Scientist: The starting design is a 64-residue minibinder against a ferritin-like domain-containing protein from Verrucomicrobium.

Target: MKTLKELFLHQLGSRLSSEMQLVRGMPYIIEEATASTLQSLMLSHHHETVRQVEKLTHVFQAFNQPAIATKCEVTAKLIQECHRMIHAFGNSPAINAALVGAAQKIEHLEIASYGCLHEWSLHLRNDEATGLLQELLSEERTADQLLIKLARFRCNKQAIAENNGADLQCDAYGHLVRSSSPQMTMPGILS

Starting binder: SDEEAIRAASALLRIARKRYAESPNATPEDRRAIDALGRQFRDDPSLADEISLALIDILYRLIQ

Here is the predicted structure of the unmutated complex.
Amino acid sequence: MKTLKELFLHQLGSRLSSEMQLVRGMPYIIEEATASTLQSLMLSHHHETVRQVEKLTHVFQAFNQPAIATKCEVTAKLIQECHRMIHAFGNSPAINAALVGAAQKIEHLEIASYGCLHEWSLHLRNDEATGLLQELLSEERTADQLLIKLARFRCNKQAIAENNGADLQCDAYGHLVRSSSPQMTMPGILS
Amino acid sequence: SDEEAIRAASALLRIARKRYAESPNATPEDRRAIDALGRQFRDDPSLADEISLALIDILYRLIQ
Repeated sequence: MKTLKELFLHQLGSRLSSEMQLVRGMPYIIEEATASTLQSLMLSHHHETVRQVEKLTHVFQAFNQPAIATKCEVTAKLIQECHRMIHAFGNSPAINAALVGAAQKIEHLEIASYGCLHEWSLHLRNDEATGLLQELLSEERTADQLLIKLARFRCNKQAIAENNGADLQCDAYGHLVRSSSPQMTMPGILS
Repeated sequence: SDEEAIRAASALLRIARKRYAESPNATPEDRRAIDALGRQFRDDPSLADEISLALIDILYRLIQ
């Protein structure tokens, strides 16, 4: 019979696999960031990711279980997507935007995963596991918020570059949107 | 895989050398540590994970 505890431990093993994959998989991706602020953010989070592997083993210990990684195929595919973005947009002005987008997909997988584990740990009544999972969840939420801020900075640079005609901005998710009041718009701003 | 670990250590070493040259936080001790880690990695690539962990810590200080 498959129980909530069995589901929890299986998905915890998937998170352990995921973080281990990121420890090895991210340095190549980080190297391709050409904006120093983005690279520094990714390096800081990678340092945190290394510590998260250990924190996950402590969650297993809170259940008196061995730390067993179960391959996370979703993380493997997201890392492959980063490689495809580097192949397609490396050495181009779009590389940093492409890497921010890819990194946010990874962070949202982590936020969703740790959110489920945290909620399940409450039902399993394991306070030590709940505390550790709250820390893990908080770290990934912070990483995502920092990526959002960086996306907004890129949009500010883009708006300055558009002072010759079009008034374009980014939203909190890095999407280009038009300003509400363009006054001196040049036709054909898009090439 | 061992190839992934080697790729990661290689990337971190290249990043560390570049960031050392650019960072106001860089110390002669950081330079010596990066150079020593590079030699150790060249001499024994099976240490890739250990080299990566050490480089990550140096890089964290350099970007502060």

How does it sit?

Colleague: The structures and binding effects here are all computed, not measured. Two binder helices lie against a helical face of the target. Helix 1 runs past the target's R24, P27 and E31 toward Q39 and S40. Helix 3 covers the target's L43, S44, H46, H47 and V50.

Scientist: The first step is A8L. The binder's A8 rests against the target's R24 and P27. Would leucine make the binder better?

Colleague: Probably not; it looks far worse. No reliable bound arrangement emerges. The helices likely approach too closely here to admit leucine.

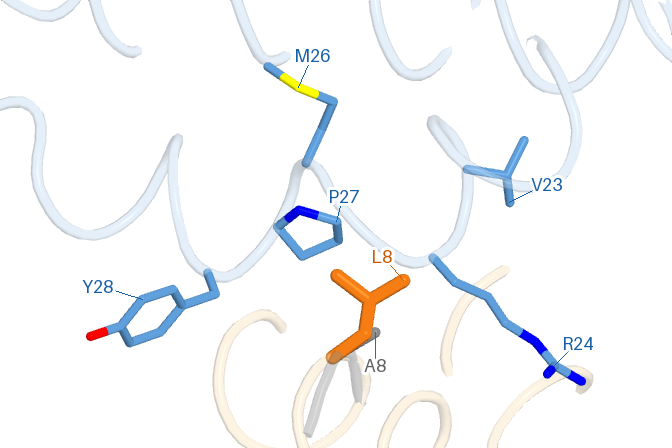
A8L laid onto the earlier pose near R24 and P27, with the old side chain gray, the new one orange and target residues blue. Each close-up shows one of several predicted models, with close polar atoms joined by dashes; the text follows the consensus of the predictions, so the two can differ.

Scientist: The binder's A11 also touches the target's P27. Does A11S bind less or more avidly than the running best?

Colleague: More avidly, by prediction, so it is carried forward. Serine keeps the P27 contact and now touches and hydrogen-bonds to the target's E31. Its hydroxyl seems to supply a partner for the carboxylate while adding little bulk.

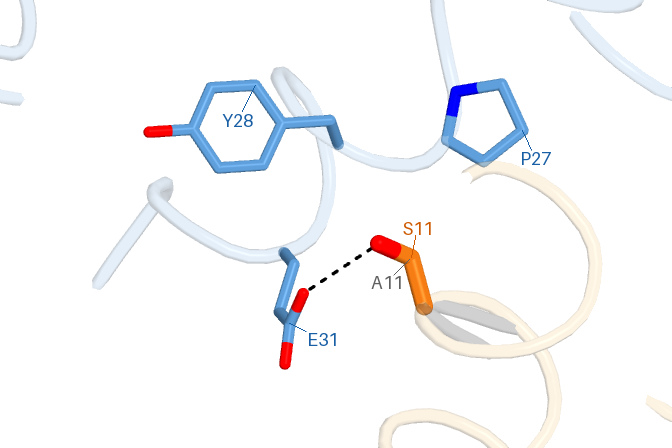
A11S with the target's P27, Y28 and E31.

Scientist: The binder's R14 lies against that same E31 and forms a salt bridge with it. Does R14H help the binder stick?

Colleague: No, predicted binding is much worse. Histidine finds no stable contact and the binder shifts, losing its R19 hydrogen bond to the target's Q39 and its I56 contact with V50. Shorter and mostly uncharged, histidine probably cannot replace the salt bridge.

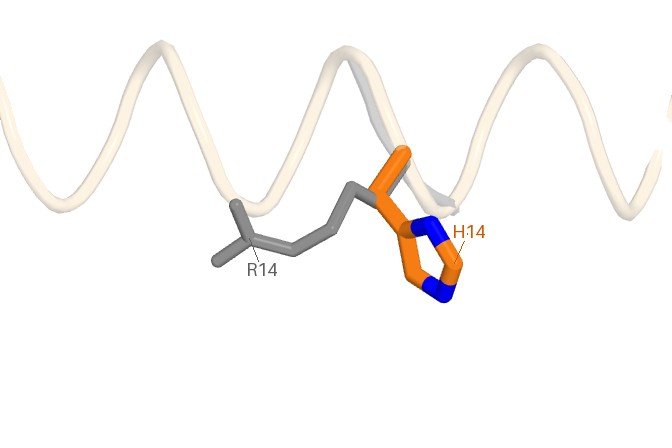
R14H with the old binder laid onto the new pose and no target residue near enough to draw.

Scientist: In the running best, the binder's R7 only grazes the target's Y28 and H83. Does R7A sacrifice binding strength?

Colleague: No, predicted strength is preserved. Alanine makes no lasting contact, so this arginine apparently contributes little. With no gain, the running best remains the A11S design.

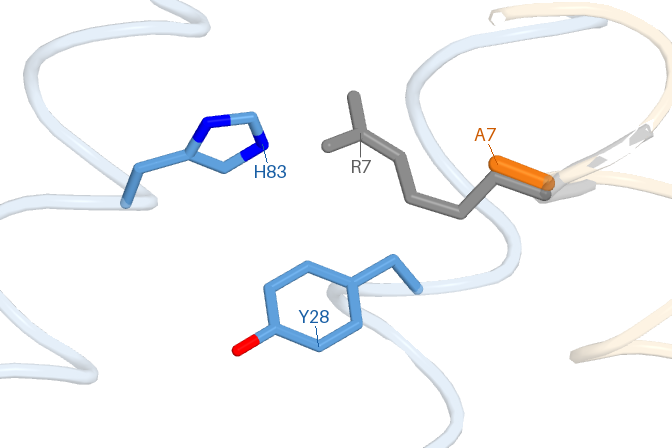
R7A with the target's Y28 and H83.

Scientist: The binder's I15 nestles against the target's I30, E31 and L43. Is I15K better, worse or equivalent?

Colleague: Far worse in the model, with no convincing placement on the target. Lysine might seem a partner for E31, but it probably puts a charge into a largely nonpolar contact.

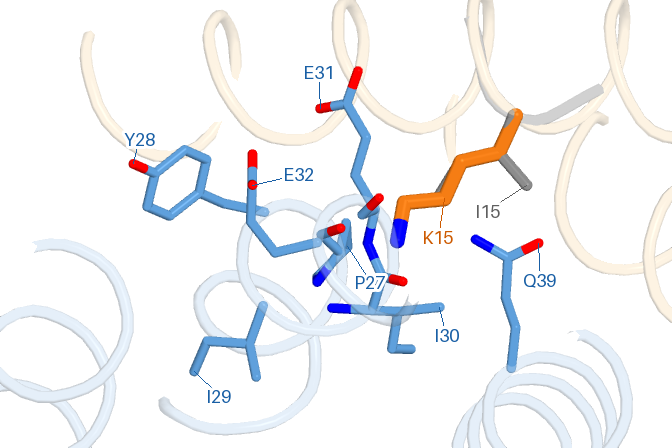
I15K laid onto the earlier pose, near the target's I30, E31 and Q39.

Scientist: The binder's A5 touches the target's R24. Would you call A5Y stronger or weaker?

Colleague: Neither; the prediction is comparable, so it is not kept. Tyrosine still touches R24, and the binder's E4 joins it, while the backbone hydrogen bond from the binder's S1 disappears. There seems to be room for a ring at this edge.

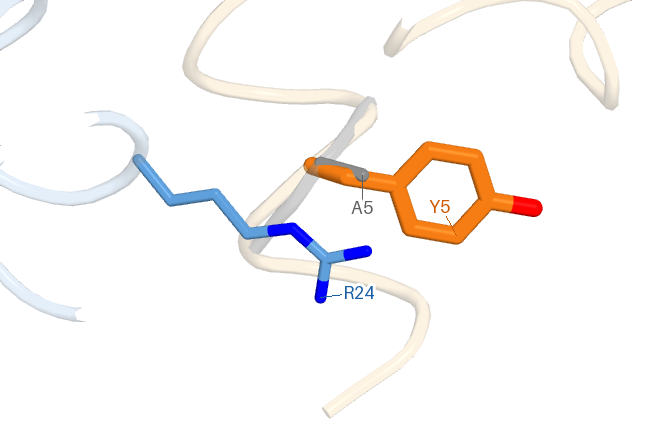
A5Y with the target's R24.

Scientist: On helix 3, I56 fits against the target's H46, H47 and V50. Would I56F improve the binder?

Colleague: Probably not; it looks much worse. The ring keeps H46 and V50 but trades H47 for P27. The binder also loses the D57 hydrogen bond to H47 and the L59 contact with L43. The larger side chain likely disturbs how the helix seats.

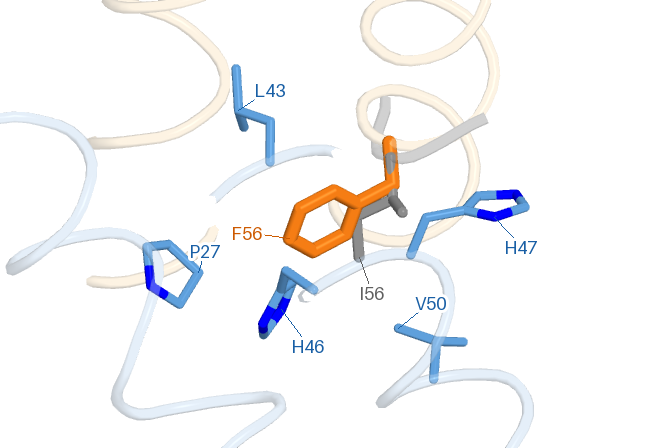
I56F with the target's P27, L43, H46, H47 and V50.

Scientist: Back to the binder's A5, against the target's R24. Is A5S less or more avid than the running best?

Colleague: About equally avid, as modelled, and alanine stays. Serine only brushes R24, and the S1 backbone bond goes again. Both mutations here shed that bond without evident cost, suggesting it matters little.

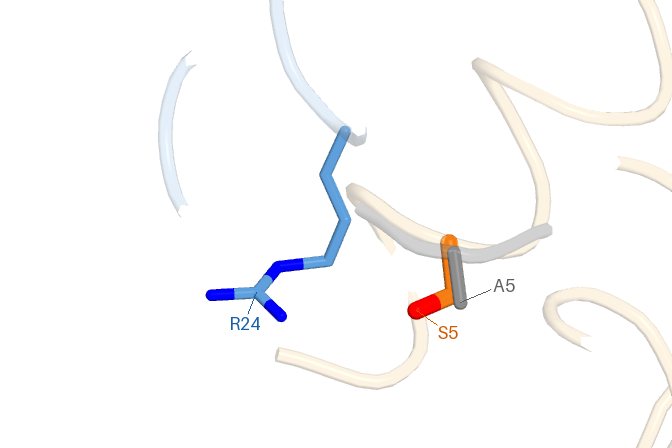
A5S with the target's R24.

Scientist: The binder's Y60 leans on the target's S44 and H47. Does Y60F make it stick better?

Colleague: No, expected binding stays roughly where it was, so we keep tyrosine. Phenylalanine makes the same contacts, which suggests the hydroxyl is dispensable.

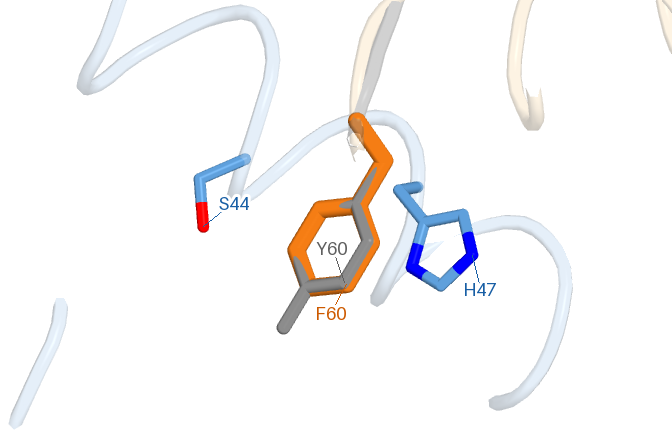
Y60F with the target's S44 and H47.

Scientist: In the running best, D57 hydrogen-bonds to the target's H47 and forms a salt bridge with its R51. Does D57I give up strength?

Colleague: No, computed strength holds, though without a gain to carry forward. Isoleucine loses both interactions and just skims H47. Perhaps those bonds are exposed enough that water serves nearly as well.

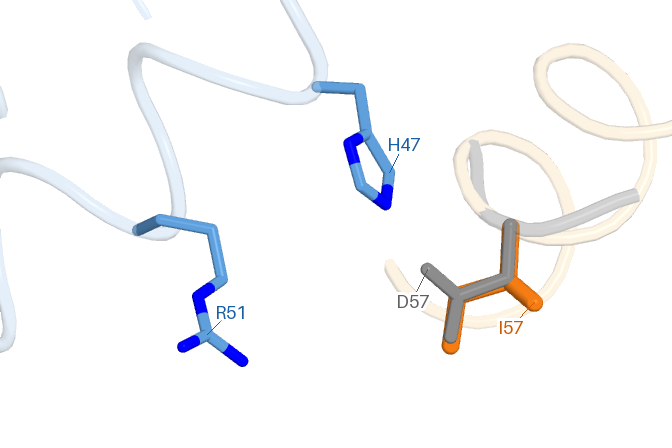
D57I with the target's H47 and R51.

Scientist: The binder's R19 hydrogen-bonds to the target's Q39 and S40. How do you rate R19Y?

Colleague: Equivalent in the prediction, so arginine stays. Tyrosine keeps both bonds and lies against Q39 and L43, while the binder's K18 gains a bond to Q39. The positive charge at 19 seems unnecessary, and the added contacts bring no clear benefit.

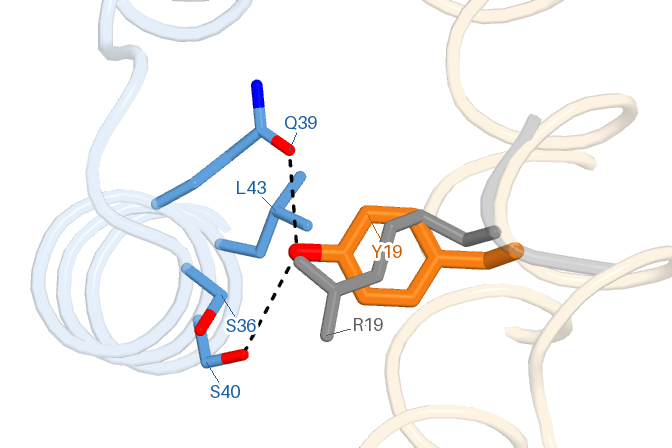
R19Y with the target's Q39, S40 and L43.

Scientist: Now I15S, replacing the isoleucine that meets the target's I30, E31 and L43. Stronger or weaker?

Colleague: Predicted to be far weaker, with no dependable bound structure. Small, uncharged serine fares as badly as lysine, so the common cause is probably the loss of isoleucine's branched, hydrophobic bulk.

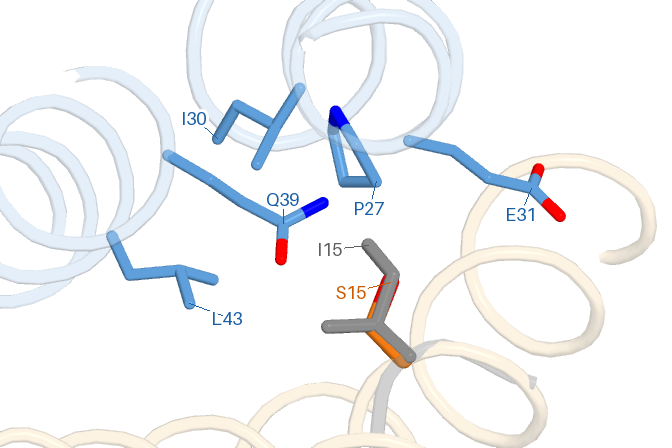
I15S laid onto the earlier pose, near the target's I30, E31 and L43.

Scientist: The binder's L59 sits against the target's L43. Would L59I make a better binder?

Colleague: Probably, yes, and it joins A11S in the running best. Isoleucine still meets L43. Elsewhere, the binder's L12 gains a contact with the target's H46, while I15 loses I30. Branching nearer the backbone may adjust the fit, but the contacts alone don't explain the gain.

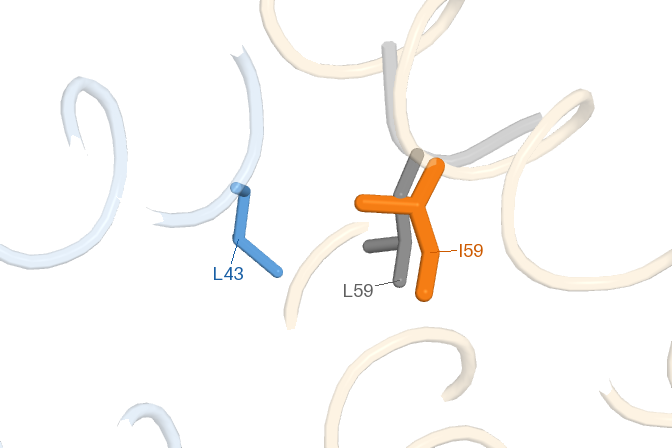
L59I with the target's L43.

Scientist: So L12 now touches both P27 and H46 on the target. Does L12R bind less or more avidly?

Colleague: Far less avidly, the model suggests; it yields no trustworthy complex. A long, charged side chain is probably hard to accommodate in this close-fitting spot.

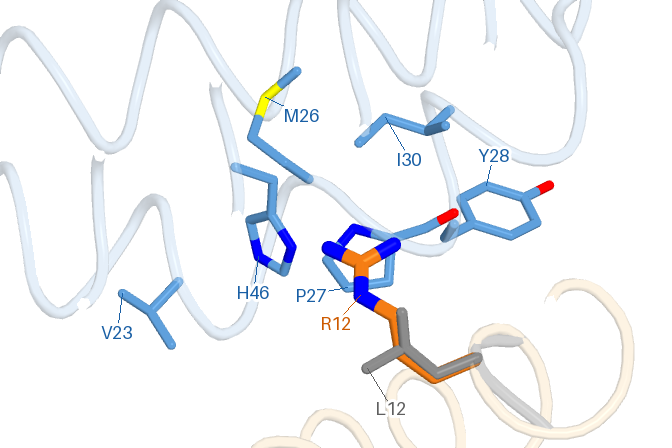
L12R laid onto the earlier pose, near the target's P27, I30 and H46.

Scientist: The binder's D49 forms a salt bridge with the target's R24. Does D49S improve its grip?

Colleague: No, it makes predicted binding much worse. Serine hardly reaches R24 and has no charge to offer it. Unlike the D57 salt bridge, this one appears to anchor helix 3.

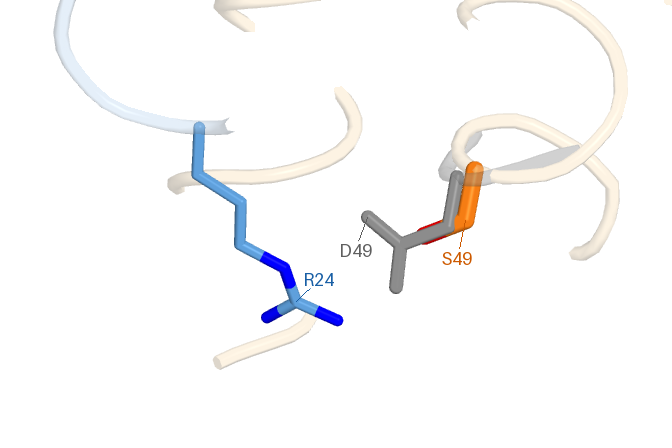
D49S with the target's R24.

Scientist: Returning to R19 and its hydrogen bonds to the target's Q39 and S40, does R19H cost binding strength?

Colleague: Yes, strength is predicted to fall. Histidine bonds to Q39 and touches L43, and the binder's K18 again bonds to Q39, but the S40 bond and the L12 contact with H46 are lost. Arginine and tyrosine both reach S40, so histidine may be too short.

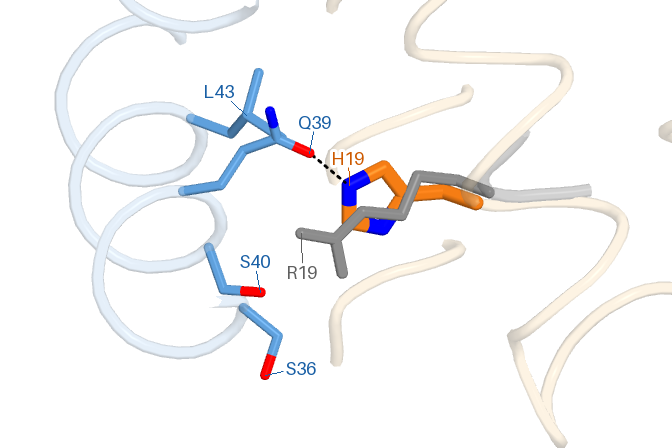
R19H with the target's Q39, S40 and L43.

Scientist: And L12H, replacing the leucine against the target's P27 and H46: better, worse or equivalent?

Colleague: Worse in the model, though less drastically than arginine. Histidine keeps P27 and hydrogen-bonds to H46. The binder's I15 picks up P27, but A8 loses it, and S11 no longer nestles against E31. Both mutations at 12 suggest that a polar group is a poor substitute for leucine's fit.

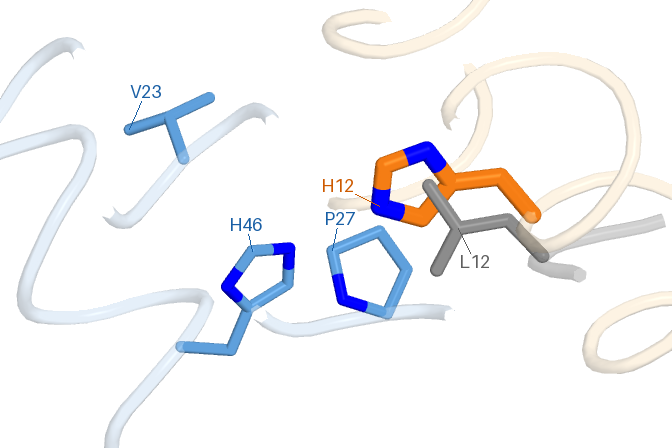
L12H with the target's V23, P27 and H46.

Scientist: Which design comes out best overall?

Colleague: The one carrying A11S and L59I, which is predicted to bind far better than the start, with a confidently modelled interface.

Final binder: SDEEAIRAASSLLRIARKRYAESPNATPEDRRAIDALGRQFRDDPSLADEISLALIDIIYRLIQ

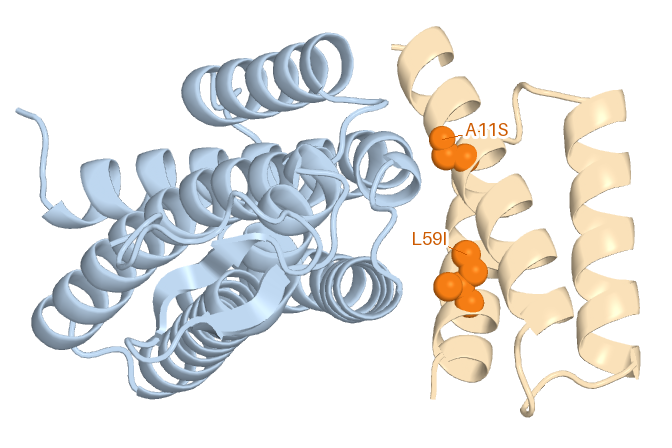
The final complex, with the target pale blue, the binder pale orange and the side chains changed by A11S and L59I as orange spheres.

Scientist: What does this target want from a binder?

Colleague: The predictions favor a snug, nonpolar center: small alanine at binder position 8, leucine at 12, and isoleucine at 15, 56 and 59, together covering the target's P27, L43, H46, H47 and V50. Around it, they favor R14 and S11 paired with the target's E31, D49 paired with its R24, and a hydrogen-bonding side chain at 19 long enough to reach both Q39 and S40.

Binder positions 5, 7 and 57 tolerate the mutations tried, and either tyrosine or phenylalanine serves at 60. The predictions argue against extra bulk at 8 or 56, polar or charged side chains at 12 or 15, and giving up the salt bridges at 14 and 49.